# Side-chain swaps in a nanobody against an XRE-family regulator

An aspartate stands out on one helix of this site, a negative charge among arginines and leucines. It belongs to the target, the helix-turn-helix domain of an XRE-family DNA-binding transcriptional regulator from Actinomycetes. All structures and outcomes here are computed, so even a believable binding effect remains an unmeasured prediction.

Target: MSRVRAAQLPPVAVRRSIRRRANASLRDMGLTLGVSPMTVLRWEHGTSEPRLENAIAYRRLLDALHEATR

Starting nanobody: QVQLVESGGGSVQAGGSLRLSCAASGQTRSLSTVGWFRQAPGKEREGVAALFVTINVRYYADSVKGRFTVSLDNAKNTVYLQMNSLKPEDTALYYCAANLEGYSGDDDFDDIVYWGQGTQVTVSA

Predicted starting complex, target first:
Amino acid sequence: MSRVRAAQLPPVAVRRSIRRRANASLRDMGLTLGVSPMTVLRWEHGTSEPRLENAIAYRRLLDALHEATR
Amino acid sequence: QVQLVESGGGSVQAGGSLRLSCAASGQTRSLSTVGWFRQAPGKEREGVAALFVTINVRYYADSVKGRFTVSLDNAKNTVYLQMNSLKPEDTALYYCAANLEGYSGDDDFDDIVYWGQGTQVTVSA
């Protein structure tokens, strides 16, 4: 079941850390994912959860940023 | 005032290629992220590609991955979208959008995004 695994996200604190290490703003994330910066902020604080398709896209973006800043 | 001007649109047959340009001017800060979006008649605008400038990360919608490539010419402040293996479903008005590096810290919640006027791409069967 690769789509469910592709939607698995790291812990919320790790999400923020990956973004900050990449020097990416909430606006940068929102533009890229097609959601508001407020939505990204809520995902980083764990006050909302992305649905399957958004979770897949968000996971892929986080993986790419993490790899680029290794 | 920041201006984004798209160019390079046109008509091509399926299987063809086009290269779109998005020239940025009037900014006093570097580009942070640039995105390409498209909107076909009667449909919602959708994201196509993005470039995180500082770390050179490229992101693509599944529908265009492997066919489209985003890049930046820093000297000209111009972002390109190379579109190969074009299909009729790629027909749309294509927009670029950009964020600039901000004045404030990481958690600045500023919703300002600059948009171009769009350039038409038409792909015939």

Numbering runs sequentially along each chain, not by an antibody scheme. Every swap is in the binder, and each variant is built on and compared with the reference, the best design so far.

## I112G

Q: I112, in CDR3, only grazes target R27. True or false: I112G is predicted to cost the binder some binding.

A: False; it gains predicted binding and becomes the reference. G112 has no steady target contact, so contacts do not explain the gain. Glycine may let the loop settle more comfortably.

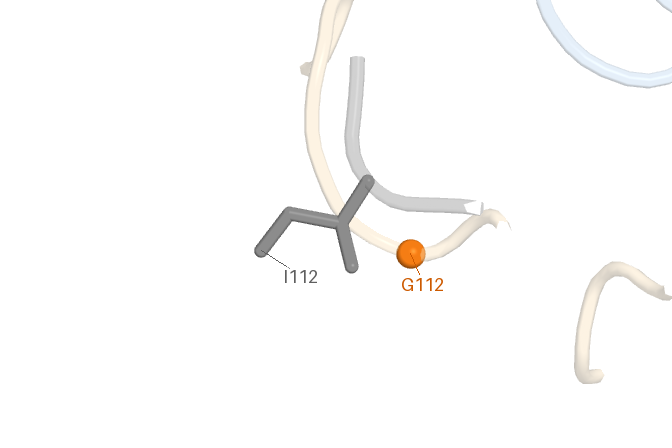
I112G, with no target residue near enough to draw; close-ups show old side chains in gray, new ones in orange and target residues in blue. In every panel, a dashed line is a polar contact in that particular model; only those that persist from model to model count as bonds in the text.

## I55K

Q: I55, in CDR2, rests against target A22. Say we put I55K into the binder. Gain, loss, or no real change in predicted binding?

A: Loss. K55 still meets target A22 and reaches T69, but binder Y59 and Y60 lose hydrogen bonds to target A57 and R60. A long, charged side chain may shift the loop's seating.

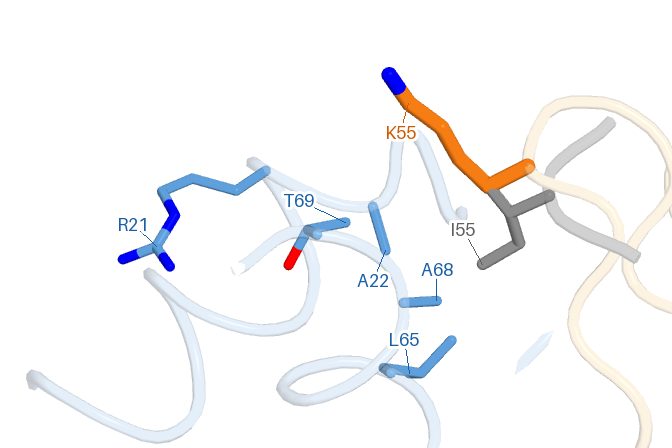
I55K beside target A22, L65 and T69.

## Y59E/N99M

Q: Y59, in CDR2, lies against target T32, A57, R60 and L61 and hydrogen-bonds to the A57 backbone. N99, in CDR3, leans on target R27 and hydrogen-bonds to its backbone and to D28. Does Y59E/N99M reduce predicted affinity?

A: Yes, it seems to fall sharply. The variant has no reliable modelled placement, so new contacts cannot be read. Losing either the ring or the polar amide could be responsible.

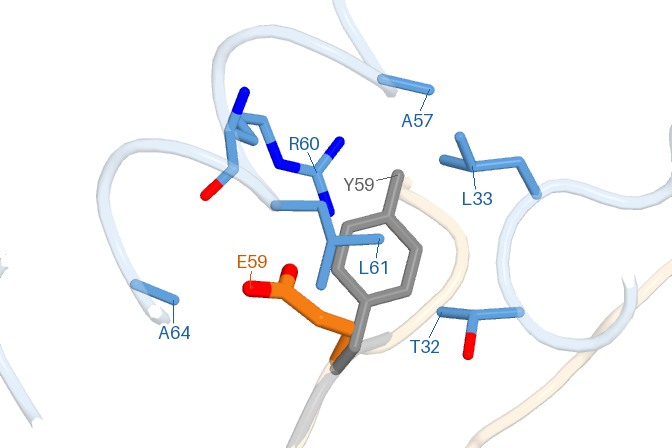
Y59E near target T32, R60 and L61, with the variant laid onto the earlier design's pose.

## Y103S/D106S

Q: In CDR3, Y103 has no steady target contact, while D106 forms salt bridges with target R16, R19 and R20. Would Y103S/D106S be predicted to bind more weakly than the reference, or more strongly?

A: Much more weakly, most likely. S103 also stays clear, and S106 makes backbone hydrogen bonds with target R19 and L26. These probably cannot replace charge pairing, though the swaps are not separated here.

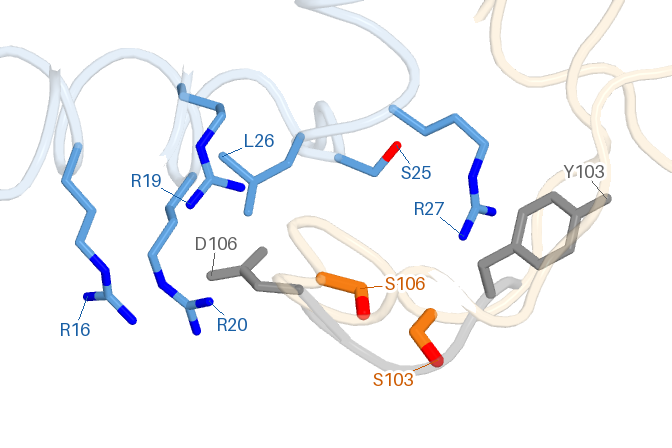
Y103S/D106S with target R16, R19, R20 and L26.

## F109Y

Q: F109, in CDR3, sits against target P37, M38 and L41. True or false: F109Y is expected to cost some binding.

A: False; predicted binding is retained, and the reference stays. Y109 only brushes target L26, R27 and P37, suggesting that the old ring's packing contributes little.

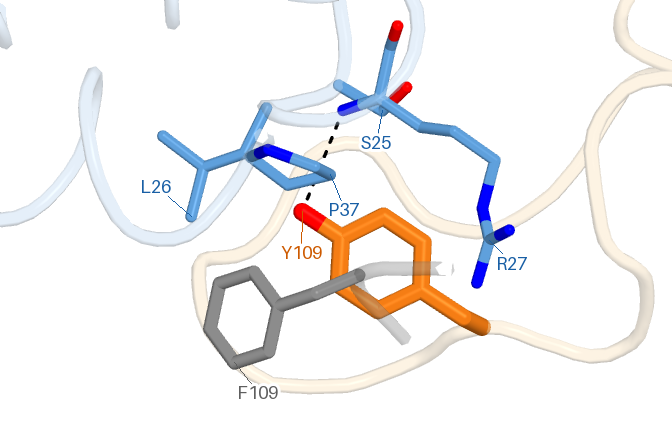
F109Y near target L26, R27 and P37, with the old binder laid onto the new pose.

## L31F/D106S

Q: Binder L31, in CDR1, makes no lasting target contact, and D106 pairs with target R16, R19 and R20. Say we introduce L31F/D106S. Gain, loss, or no real change in predicted binding?

A: A large loss. F31 remains off the target, and S106 again trades salt bridges for backbone hydrogen bonds. The same result with a different partner swap points to the missing negative charge, without isolating it.

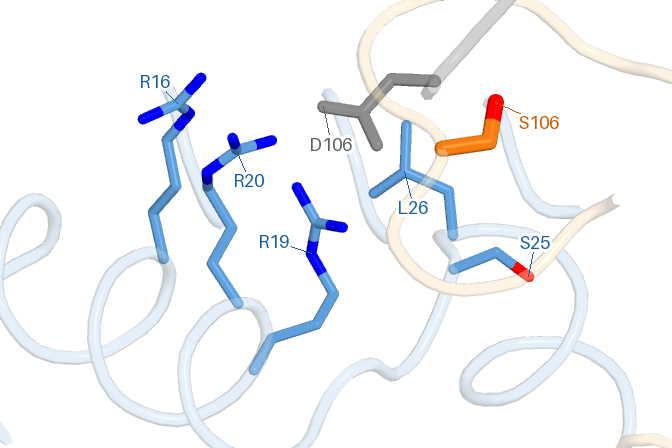
D106S with target R16, R19, R20 and L26.

## Y59E/D111E

Q: Y59 covers target T32, A57, R60 and L61, while D111, in CDR3, hydrogen-bonds through its backbone to target R27. Does Y59E/D111E reduce predicted affinity?

A: Yes, it seems to drop steeply. E111 keeps its backbone bond. E59 still touches target T32, R60 and L61 but loses A57, and binder Y60 loses its bond to target R60. The disruption near position 59 is the likelier cause.

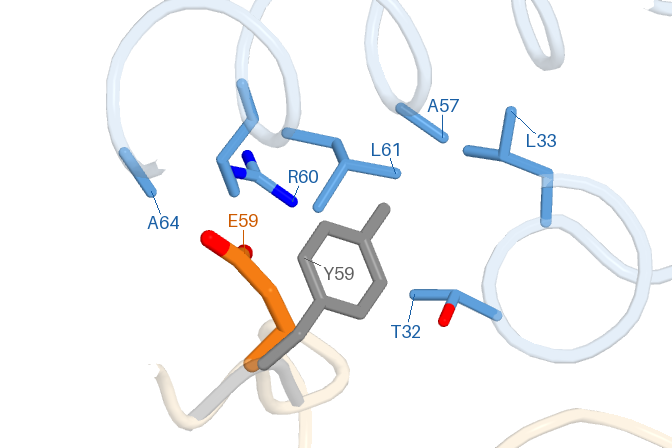
Y59E among target T32, A57, R60 and L61.

## S32R/I55M

Q: S32, in CDR1, hydrogen-bonds to target D28, and I55 touches target A22. Would S32R/I55M bind more weakly or more strongly in the model?

A: Far more weakly, most likely. R32 forms a salt bridge with target D28 and bonds to the N23 backbone, while M55 keeps A22. Yet binder Y59 and Y60 lose their hydrogen bonds. Either long side chain may displace the binder, outweighing an attractive charge pair.

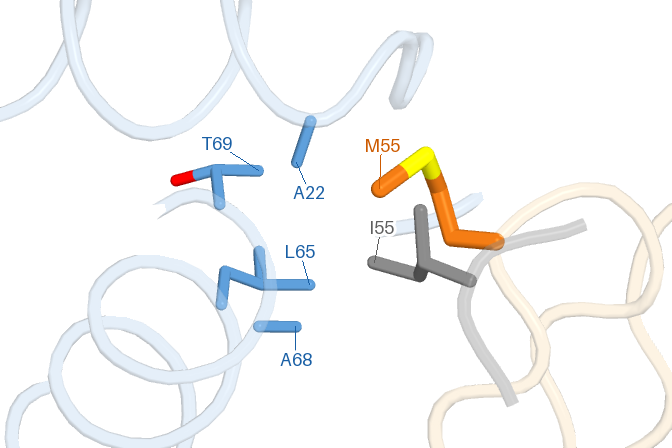
I55M beside target A22, L65 and T69.

## N99G/Y103R

Q: N99 hydrogen-bonds to target D28 and the R27 backbone, whereas Y103 has no steady contact. True or false: N99G/Y103R is predicted to cost some binding.

A: True, predicted binding is lost. G99 only skims target R27 and R103 stays clear, though binder V113 now meets target R27. The missing hydrogen bonds are a plausible cause, but the added positive charge could also matter.

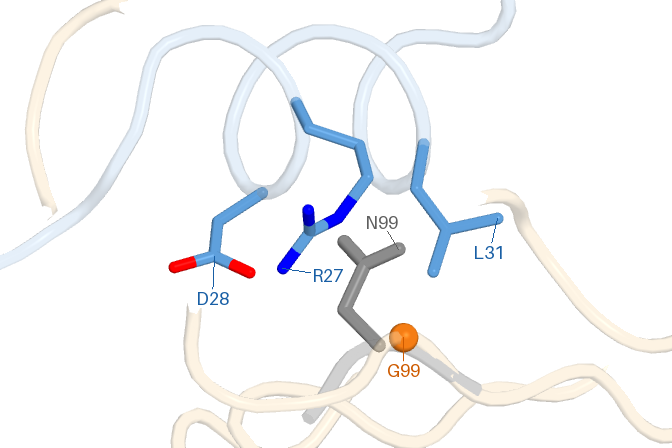
N99G near target R27, D28 and L31.

## Y59H/Y103I

Q: Y59 packs against target T32, A57, R60 and L61, and Y103 lacks a steady partner. Say we make Y59H/Y103I. Gain, loss, or no real change in predicted binding?

A: Loss. H59 keeps target T32, R60 and L61 but no longer reaches A57, and I103 makes no lasting contact. A smaller, more polar ring may fill this patch less well, though the swaps share the result.

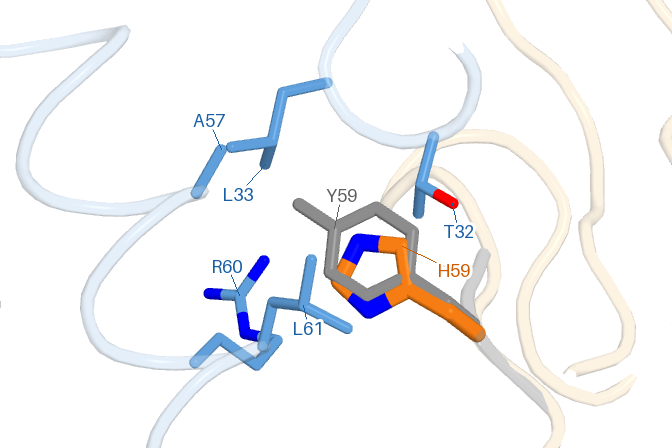
Y59H among target T32, A57, R60 and L61.

## Y59E

Q: Y59 lays its ring on target T32, A57, R60 and L61 and bonds to the A57 backbone. Does Y59E alone reduce predicted affinity?

A: Yes, it seems to decrease greatly. E59 loses target A57, and binder Y60 loses its backbone bond to target R60. This swap suffices for a large loss. Despite the nearby arginine, the patch appears to prefer a broad, nonpolar surface to a carboxylate.

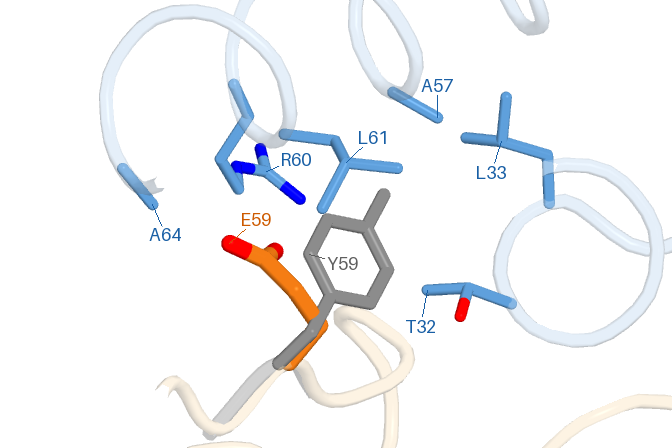
Y59E with target T32, L33, A57, R60 and L61.

## N99W

Q: N99 nestles against target R27, bonding to its backbone and to D28. Would N99W be expected to bind more weakly than the reference, or more strongly?

A: Much more weakly, most likely. No trustworthy pose emerges, as with the variant containing N99M. Tryptophan is probably too bulky for this tight, polar spot.

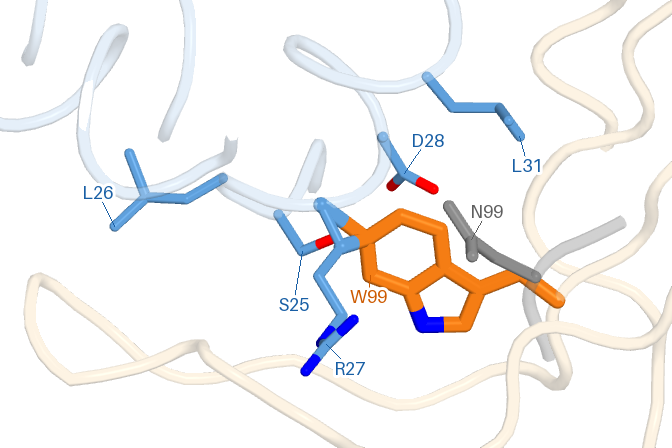
N99W near target R27, D28 and L31.

## F52L/A97L

Q: F52, in CDR2, spans target A24, D28, T32, L61 and L65, while A97, in CDR3, grazes target L31. True or false: F52L/A97L is predicted to cost some binding.

A: True, predicted binding falls. L97 now presses on target L31, but L52 only skims the ring's former partners, and binder V57 loses target L65. Leucine probably underfills the space at 52, although neither swap is tested alone.

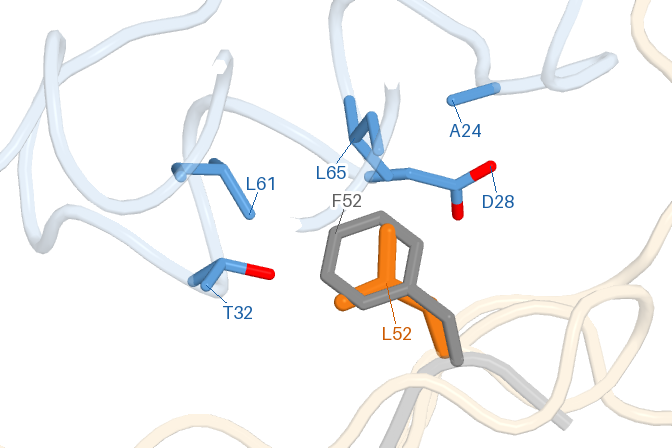
F52L among target A24, D28, T32, L61 and L65.

## T33D

Q: T33, in CDR1, touches target D28 and hydrogen-bonds to it. Say we build in T33D. Gain, loss, or no real change in predicted binding?

A: A large loss, with no dependable pose. The likely reason is that a hydrogen-bond donor gives way to a negative charge facing another negative charge.

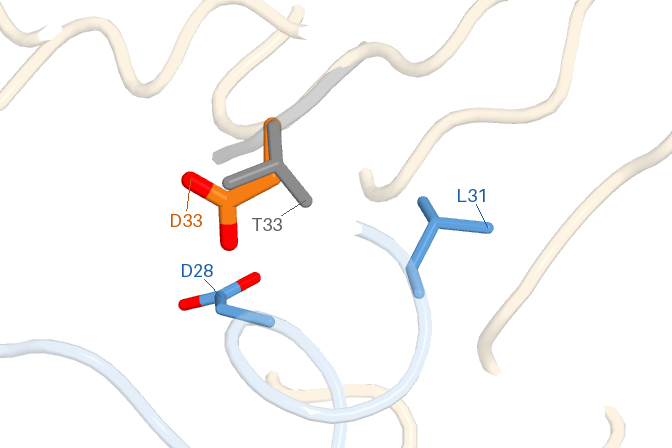
T33D near target D28 and L31, with the variant laid onto the earlier design's pose.

## D108N

Q: D108, in CDR3, rests against target R27. Does D108N reduce predicted affinity?

A: No, it seems steady, and the reference stays. N108 has no lasting target contact, so neither the old contact nor the charge appears important here.

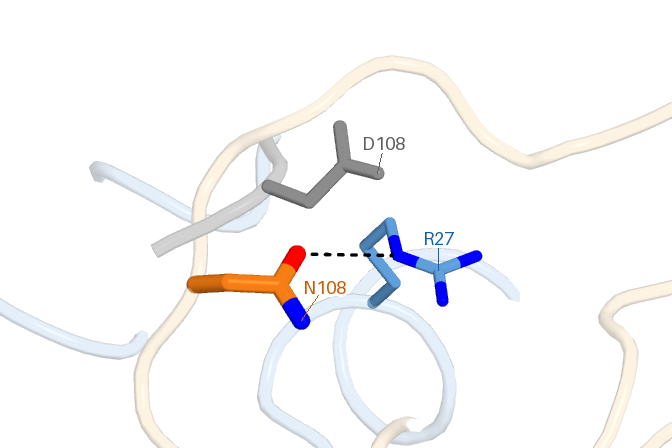
D108N near target R27.

## N99T/G105P

Q: N99 bonds to target D28 and the R27 backbone, and G105, in CDR3, just brushes target S25. Would N99T/G105P bind more weakly or more strongly in the model?

A: Much more strongly, most likely, and it becomes the reference. T99 keeps the bond to target D28 but drops the one to R27. P105 packs against target R20 and S25 and makes backbone hydrogen bonds with R19 and L26. Binder D108 takes over target P37 and M38 from F109. Proline may hold the loop in a suitable shape, but the credit belongs to the pair.

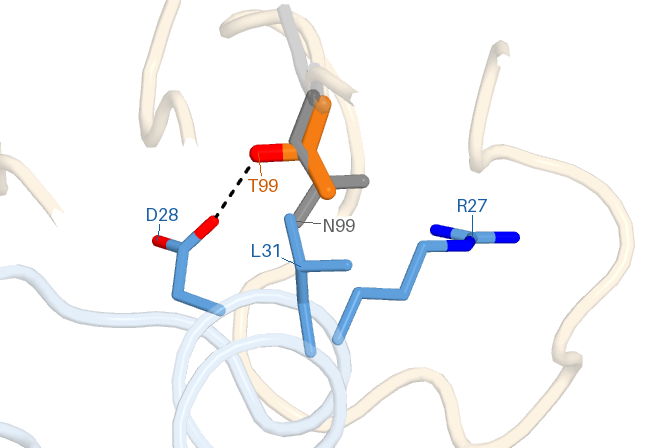
N99T with target R27, D28 and L31.

## P105A

Q: P105 touches target R20 and S25, and its backbone bonds to R19 and L26. True or false: P105A is predicted to cost some binding.

A: True, predicted binding is lost. A105 keeps the backbone bonds but not the packing, and binder D108 leaves target P37. Proline itself therefore seems to help, probably through its ring's contacts and rigidity.

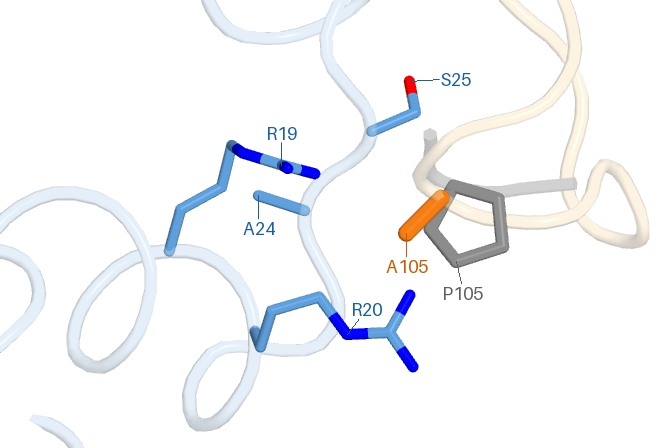
P105A near target R19, R20 and S25.

## I55V/Y59F

Q: I55 touches target A22. Y59 now lies on target T32, R60 and L61 and hydrogen-bonds to R60 and the A57 backbone. Say we introduce I55V/Y59F. Gain, loss, or no real change in predicted binding?

A: Gain, making this the reference. V55 keeps target A22, and F59 adds packing against target L33 and A57. Binder F52 and V57 also reach target M29 and A64, respectively. Closer nonpolar packing may outweigh the lost hydroxyl, though either swap could supply the gain.

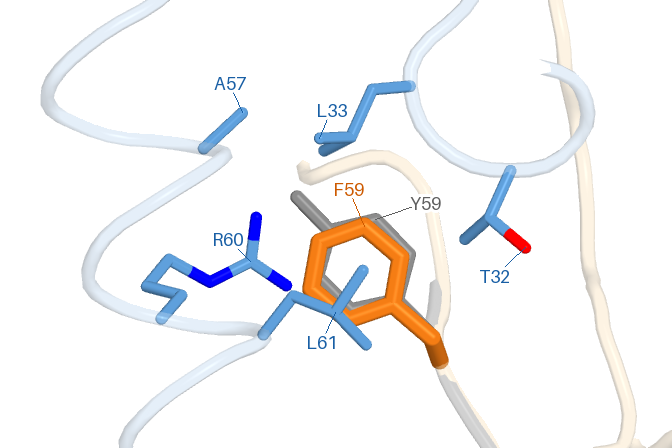
Y59F among target T32, L33, A57, R60 and L61.

## F109S/V113I

Q: In CDR3, F109 now has no steady target contact, and V113 touches target R27 and L31. Does F109S/V113I reduce predicted affinity?

A: No, it seems steady, and the reference stays. S109 hydrogen-bonds to target R27, and binder D107 forms a salt bridge with it, while I113 keeps R27 but loses target L31. The changes may cancel, or these exposed polar contacts may add little.

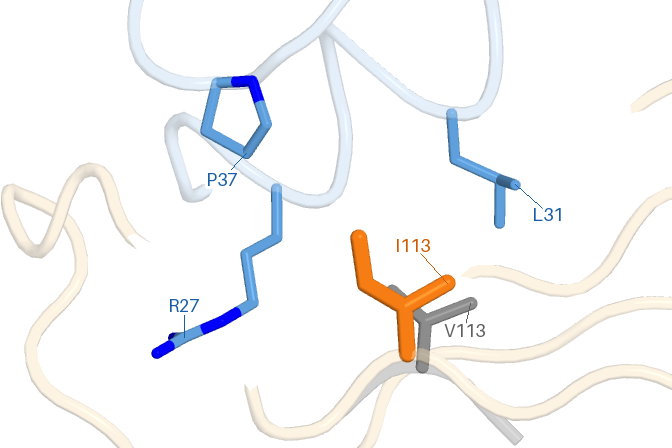
V113I near target R27, L31 and P37.

## The resulting design

The best design overall carries I55V/Y59F/N99T/G105P/I112G. It has a confidently modelled interface and is predicted to bind far better than the start.

Final nanobody: QVQLVESGGGSVQAGGSLRLSCAASGQTRSLSTVGWFRQAPGKEREGVAALFVTVNVRFYADSVKGRFTVSLDNAKNTVYLQMNSLKPEDTALYYCAATLEGYSPDDDFDDGVYWGQGTQVTVSA

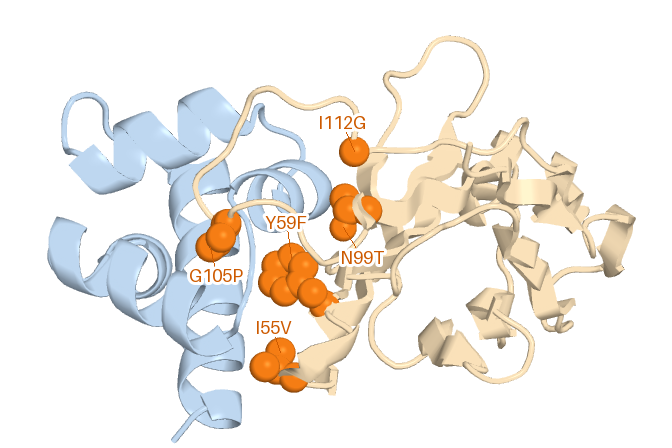
The whole final complex, with the target in pale blue, the binder in pale orange and the side chains that differ from the start as orange spheres.

## What this target wants from a binder

Around target D28, the predictions favor small hydrogen-bond donors: binder S32, T33 and T99. Variants with an acid at 33, arginine at 32, or bulk or glycine at 99 all fare worse, though only T33D and N99W are tested alone.

Over the patch around target T32, L61 and L65, they favor aromatic rings at binder 52 and 59, with a compact nonpolar residue at 55 beside target A22. The hydroxyl at 59 appears dispensable. Avoid glutamate there and lysine at 55, and be wary of histidine at 59 and leucine at 52.

At target R16, R19 and R20, they favor an acid at binder 106, with proline beside it at 105. Further along CDR3, glycine suits 112 for reasons the contacts leave open, while 108 and 109 tolerate the swaps tried. Throughout, the predictions favor preserving these central contacts over adding new ones with longer side chains.